Minibinder substitutions against an Actinoplanes OsmC family protein

Target, an OsmC family protein from an unclassified Actinoplanes (possibly a single domain): MAGHGGSVERVGAHTWIGRNDRGAEVRIGTDEIDGAFSPGELLQLAVAACTTVTIEDMVVRRSGPDARVDATVERDREPGSHEYQRISVTLDVDLEGLGDAERERVVKALRTAIDRECTISRTVKTGMPIDLDIVAGGRAGGGARAS

Starting binder, a 94-residue minibinder: ESFYERELKDDIRRILRAAGRPADDAVVDRILDRVRRQYAGESADDAYLLATGMLSSFVREIDAGTISAAELRRQVAARAARSLVLAELRRALQ

The predicted pose of the binder on its target:
Amino acid sequence: MAGHGGSVERVGAHTWIGRNDRGAEVRIGTDEIDGAFSPGELLQLAVAACTTVTIEDMVVRRSGPDARVDATVERDREPGSHEYQRISVTLDVDLEGLGDAERERVVKALRTAIDRECTISRTVKTGMPIDLDIVAGGRAGGGARAS
Amino acid sequence: ESFYERELKDDIRRILRAAGRPADDAVVDRILDRVRRQYAGESADDAYLLATGMLSSFVREIDAGTISAAELRRQVAARAARSLVLAELRRALQ
Repeated sequence: MAGHGGSVERVGAHTWIGRNDRGAEVRIGTDEIDGAFSPGELLQLAVAACTTVTIEDMVVRRSGPDARVDATVERDREPGSHEYQRISVTLDVDLEGLGDAERERVVKALRTAIDRECTISRTVKTGMPIDLDIVAGGRAGGGARAS
Repeated sequence: ESFYERELKDDIRRILRAAGRPADDAVVDRILDRVRRQYAGESADDAYLLATGMLSSFVREIDAGTISAAELRRQVAARAARSLVLAELRRALQ
């Protein structure tokens, strides 16, 4: 299962670089850091992107390889809360060439496909556990910095 | 036979042929049965539309010439545990 996992490395005050094992990078920081995504923005984008990935081929099949398959995303957080109460995705998909009845059928199928197959949305909805291990004295085998 | 049923049958046949397997009507019909079971809360046409959605990435890569028969078999097998449709398709591809 290629592409699972990654790292986040601090590169300055309030600034990190996230990396995967396929050469991708993303700048991560607090809200004031230019050119960086916040962790909350990355969560929102992961949810939105998963919906578009899930239904991309269904839309392209009907509307062609250049069809618009876009999303915007927002979150709700009550004042003082350390949790998001809701993430809301708006899909903007090009189904203009379909008659009204067919468009309605396809849109219904897109919702069903997302409900059944969008891994990120389904995972978030479960409230899955997160295991945390803090290593605060150097890495195991740390004499290998001499390595 | 509705447009959506025909479209799904064509997708199934294309996948079978790309994997070097016969596209017999009996095999295709068994897969359609699995589609109707997997999406048992939907009308038949909605189930067929959903199934073409599920298969669309395979069909796109076959048409583009960007997936080998071996990779196609591997991808179907990797997803088969969670889909009645892909489990039956995997059987047909063996």

The site was a helical, arginine-rich surface of the target. Asp57, Arg61 and Arg62 formed one part of it, and Arg105, Lys108 and Arg116 formed another, together with the small side chains of Val106, Ala109, Thr112 and Ala113. The binder met it mainly with its first and third helices. All structures and changes in binding described here were computed, and none was measured. Each variant was compared with the baseline, the best design up to that point.

Variant 1. With Q38L, predicted affinity fell. Gln38, in the binder's second helix, made a backbone hydrogen bond to the target's Arg116, and Leu38 kept it. The contacts therefore did not explain the decline.

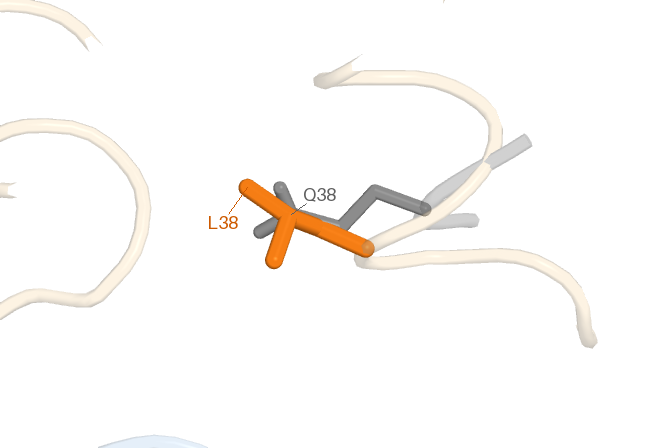
Q38L, with no target residue near enough to draw; close-ups show the old side chain in gray, the new one in orange and target residues in blue. Only one of the repeated predictions is pictured each time, with dashes for its possible hydrogen bonds; the text follows the consensus of the predictions, so the two can differ.

Variant 2. R60K lowered predicted affinity sharply. Arg60, in the binder's third helix, had formed a salt bridge with the target's Asp57, whereas the lysine variant could not be placed reliably on the target. Lysine retains the positive charge, so the reach and hydrogen-bonding geometry of arginine's guanidinium group probably mattered too.

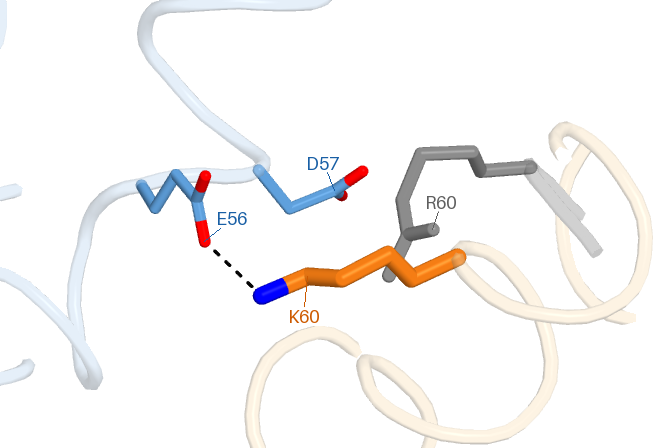
R60K beside the target's Glu56 and Asp57.

Variant 3. A large fall in predicted affinity followed Y4N. Tyr4, in the binder's first helix, had rested against the target's Arg105, and with asparagine no dependable model of the complex emerged. The short amide presumably could not stand in for tyrosine's long, hydroxyl-tipped aromatic side chain.

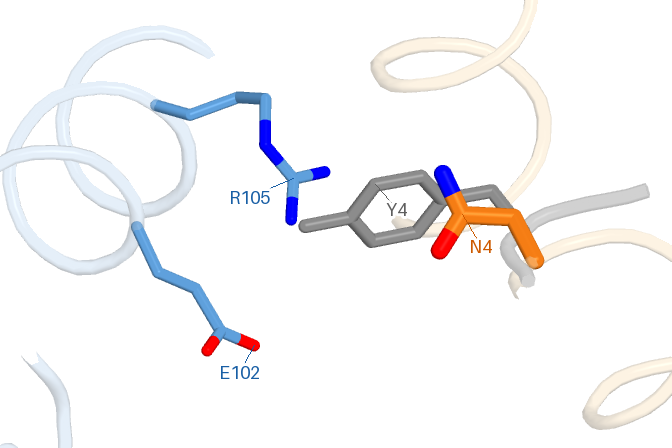
Y4N with the target's Glu102 and Arg105.

Variant 4. D46P brought a steep drop in predicted affinity. Asp46, in the binder's third helix, had been salt-bridged to the target's Arg105 and Lys108, and the proline variant's placement was uncertain. Losing a carboxylate between these basic residues was a likely cause, and proline may also have strained the helix.

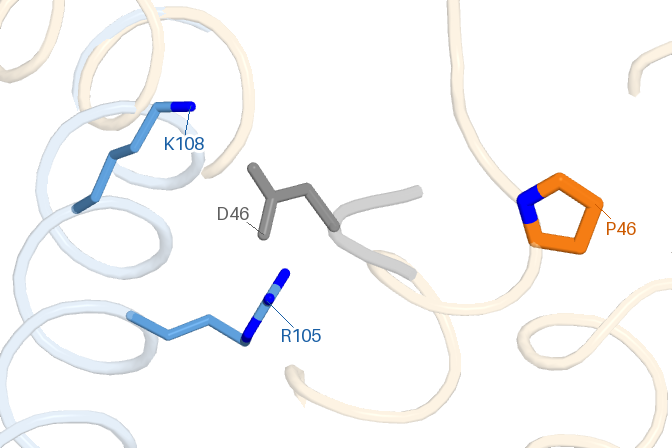
D46P laid onto the baseline pose, near the target's Arg105 and Lys108.

Variant 5. Predicted affinity fell heavily with R60Y. The binder's salt bridge from Arg60 to the target's Asp57 was no longer possible, and no convincing complex was obtained. Together with the lysine result, this suggested that neither charge alone nor a large polar side chain could replace arginine.

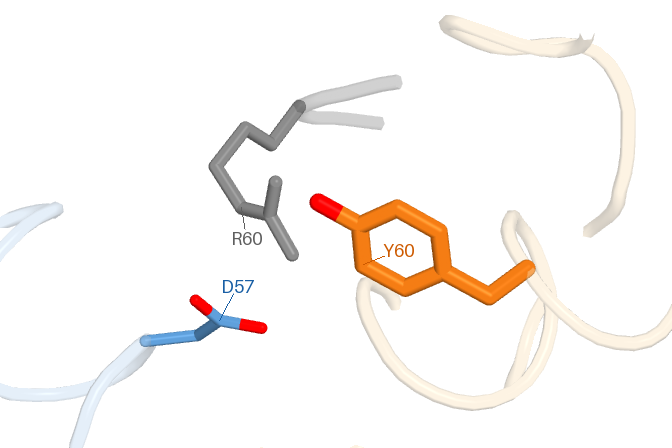
R60Y laid onto the baseline pose, next to the target's Asp57.

Variant 6. Y4Q cut predicted affinity severely. Where the binder's Tyr4 had lain against the target's Arg105, glutamine left the binding mode unresolved. It is longer than asparagine but fared similarly, so extra reach in an amide was apparently no substitute for tyrosine.

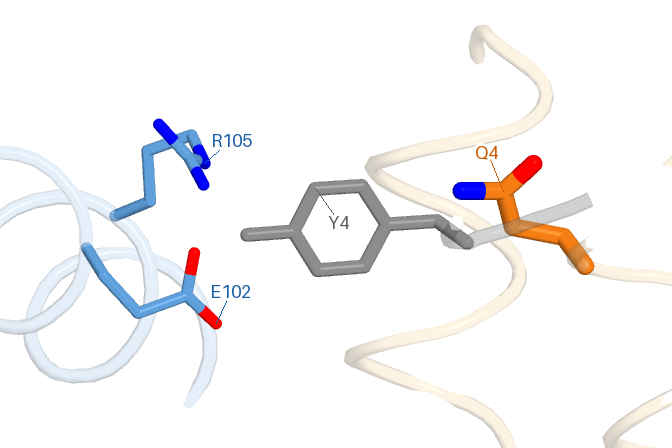
Y4Q with the target's Glu102 and Arg105.

Variant 7. Under D46W, predicted affinity fell a long way. The binder lost the carboxylate that paired with the target's Arg105 and Lys108, and could not be docked with any certainty. Tryptophan and proline differ greatly in shape but are both uncharged, which pointed to the missing acid as the shared problem.

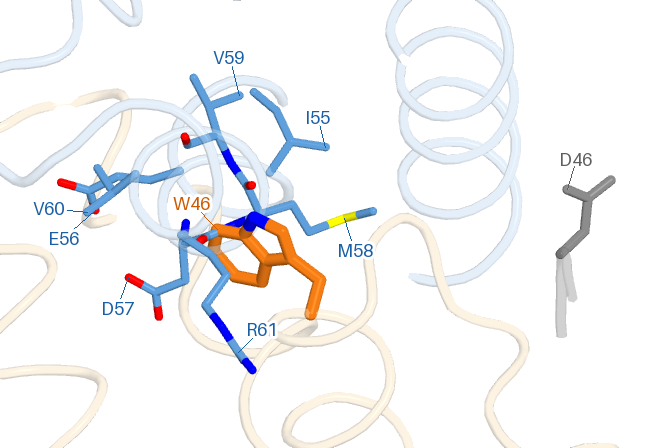
D46W laid onto the baseline pose, with target residues Ile55 to Arg61 drawn.

Variant 8. With S57G, predicted affinity rose. The binder's Ser57, in the third helix, only grazed the target's Asp57, and glycine did the same, so the contacts offered no clear explanation. Removing the side chain may have let the helix settle better beside the target. S57G was carried into the baseline.

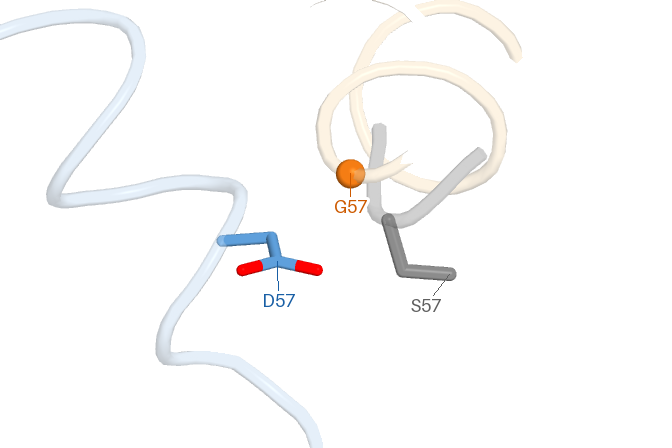
The binder's S57G substitution near the target's Asp57.

Variant 9. A70D left predicted affinity essentially unchanged. Position 70, in the binder's fourth helix, had no lasting contact with the target as either alanine or aspartate. An added negative charge away from the basic site seemed to offer nothing, and the substitution was not kept.

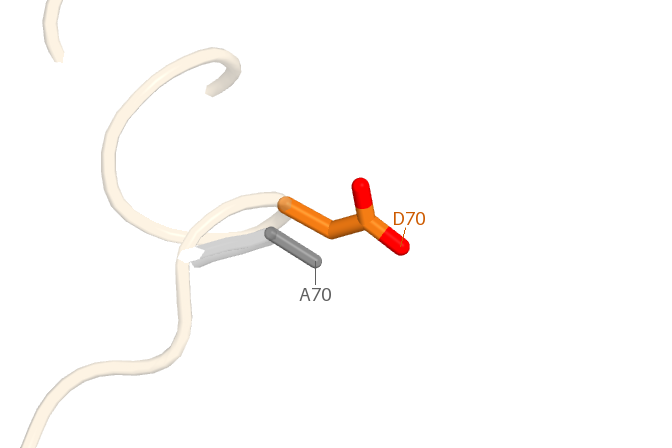
A70D, with no target residue close enough to draw.

Variant 10. D11E sent predicted affinity far down. Asp11, in the binder's first helix, had made a salt bridge with the target's Arg61, but the glutamate variant gave no trustworthy bound arrangement. The charge was the same, so the additional methylene may have put the carboxylate in an unsuitable position.

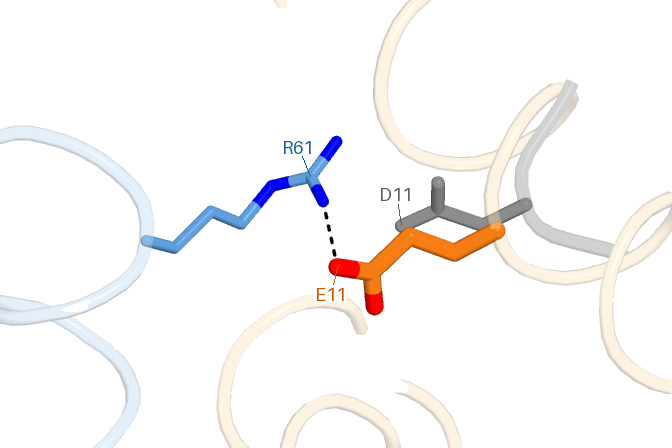
D11E beside the target's Arg61.

Variant 11. Predicted affinity dropped greatly with Y4F. The binder's Phe4 still lay against the target's Arg105, as Tyr4 had, so the change in contacts did not account for the result. Phenylalanine lacks only the hydroxyl, and the three substitutions here together implied a need for that group at the end of an aromatic ring.

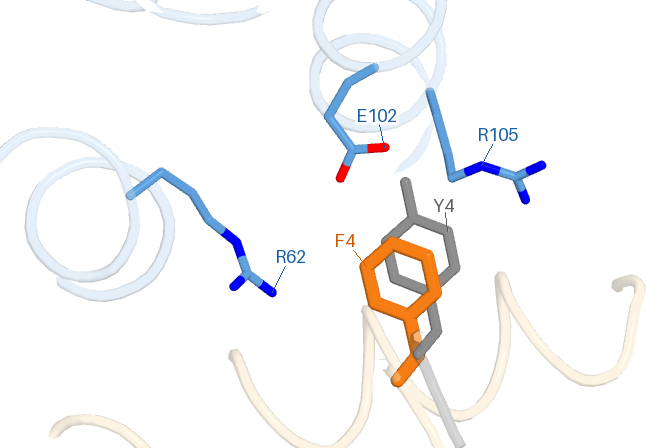
Y4F among the target's Arg62, Glu102 and Arg105.

Variant 12. L86F made little difference to predicted affinity. Neither leucine nor phenylalanine at this position in the binder's fifth helix touched the target consistently. Elsewhere, the binder's Thr52 gained a hydrogen bond to the target's Arg62, without evident benefit. The baseline kept Leu86.

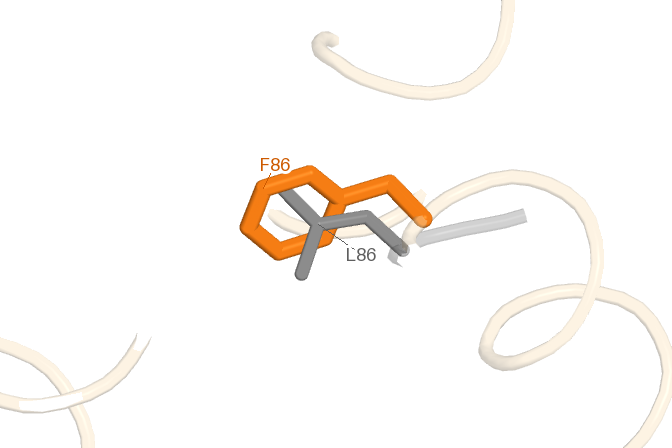
L86F, with no target residue within drawing range.

Variant 13. G53P reduced predicted affinity. Gly53, in the binder's third helix, had brushed the target's Asp57 and Met58, while proline pressed against Met58. The binder's Thr52 also came to rest on the target's Arg61, but the binder's Ser56 lost a hydrogen bond to that arginine. This loss, perhaps with distortion from a mid-helix proline, may have outweighed the added packing.

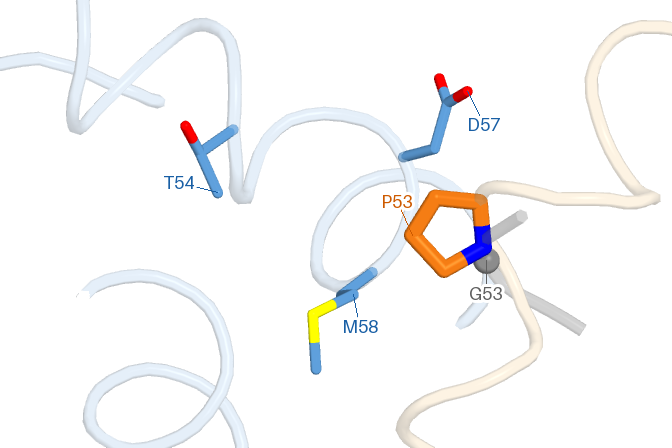
G53P with the target's Thr54, Asp57 and Met58, the old binder laid onto the new pose.

Variant 14. A large decline in predicted affinity came with E7Q. Glu7, in the binder's first helix, had leaned on the target's Arg61 and formed salt bridges with Arg61 and Arg62. Glutamine made only glancing contact with them. Since the two side chains are nearly the same size, the negative charge was probably what held this pairing together.

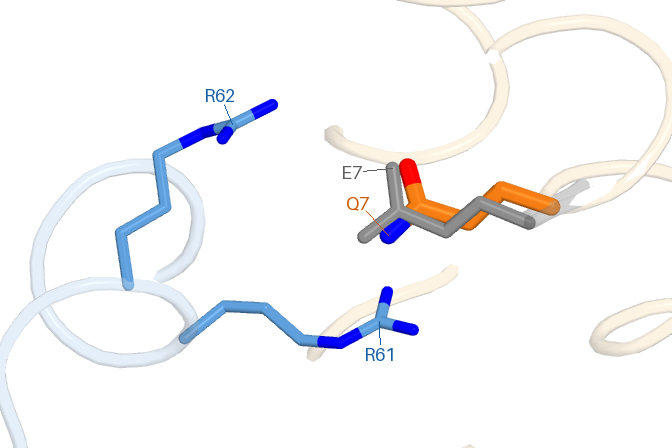
E7Q facing the target's Arg61 and Arg62.

Variant 15. D45I lowered predicted affinity drastically. Asp45, in the binder's third helix, had only skimmed the target's Arg105, yet the isoleucine variant found no reliable position on the target. So light a contact hardly explained the effect. Aspartate may have contributed longer-range attraction to the basic surface, or stabilized the start of its helix.

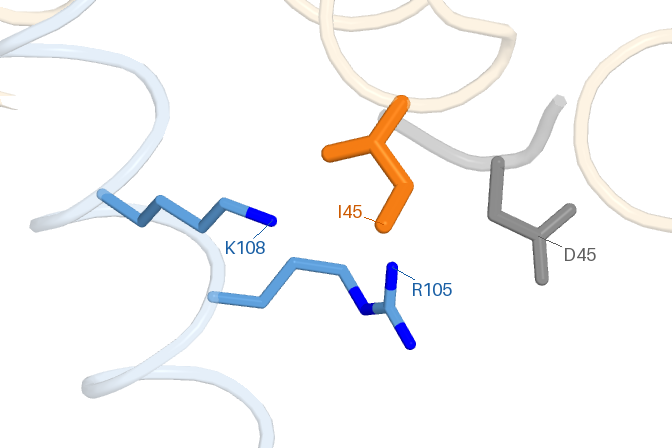
D45I laid onto the baseline pose, near the target's Arg105 and Lys108.

Variant 16. With E7G, predicted affinity fell steeply. Glycine removed the binder side chain that had engaged the target's Arg61 and Arg62, and the modelled complex became unreliable. As with glutamine, loss of the carboxylate was the likeliest reason, here compounded by lost packing.

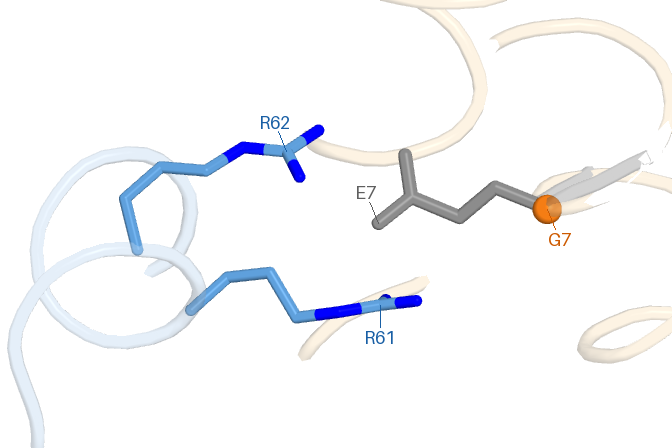
E7G laid onto the baseline pose, with the target's Arg61 and Arg62.

Variant 17. T52V raised predicted affinity. Thr52, in the binder's third helix, had been in marginal contact with the target's Arg61 and Arg62, whereas valine sat against Arg61. Valine has threonine's branched shape with a methyl in place of the hydroxyl, which probably suited the hydrocarbon stem of the arginine. T52V joined the baseline.

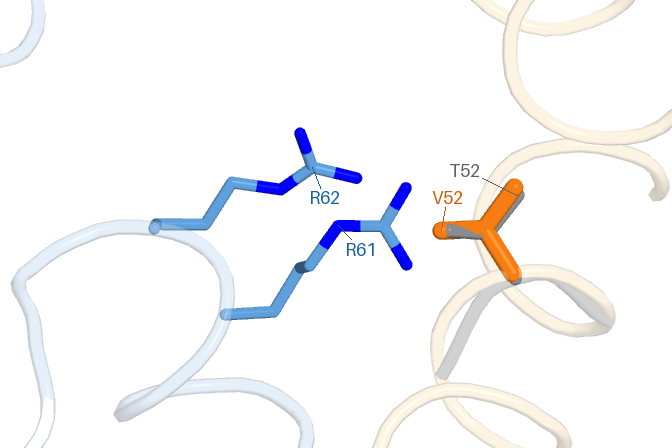
T52V next to the target's Arg61 and Arg62.

The best design combined S57G and T52V: ESFYERELKDDIRRILRAAGRPADDAVVDRILDRVRRQYAGESADDAYLLAVGMLSGFVREIDAGTISAAELRRQVAARAARSLVLAELRRALQ

Its predicted affinity was far above that of the starting binder, and its interface was modelled with confidence. In that model the binder's Tyr4 hydrogen-bonded to the target's Glu102, a possible reason why the hydroxyl mattered. The initial salt bridge from the binder's Glu42 to the target's Lys108 was no longer seen.

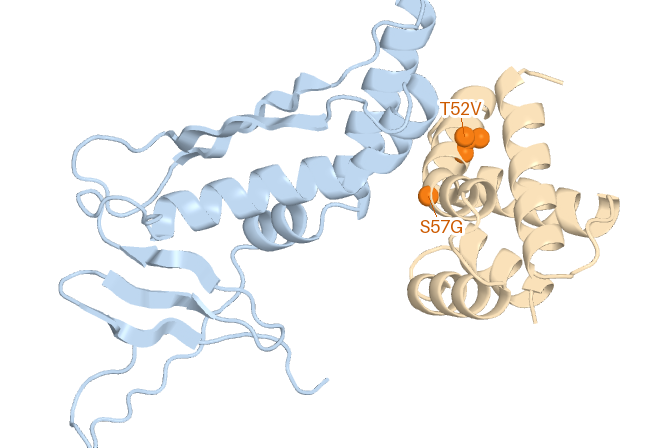
The final complex, with the target in pale blue, the binder in pale orange and the side chains that differ from the start as orange spheres.

For this target, the predictions favored a binder with precisely placed charges: Glu7 facing the target's Arg61 and Arg62, Asp11 facing Arg61, Asp46 facing Arg105 and Lys108, and Arg60 facing Asp57. They also favored keeping the binder's Asp45, and the whole of Tyr4 beside the target's Arg105 and Glu102.

Along the binder's third helix, the preferred residues were a small nonpolar valine at 52, against the target's Arg61, and glycine at 53 and 57. The binder's Leu49 and Leu50 covered the target's patch around Ala109, its Ser56 met Asp57 and Arg61, and its Tyr39 lay on Arg116, although none of these four was varied.

The predictions argued against removing the tested interface charges, placing proline at binder position 46 or 53, or replacing the binder's Gln38 with leucine. Even the conservative R60K, D11E and Y4F carried large predicted costs, so charge or ring shape alone appeared insufficient where the binder met this site.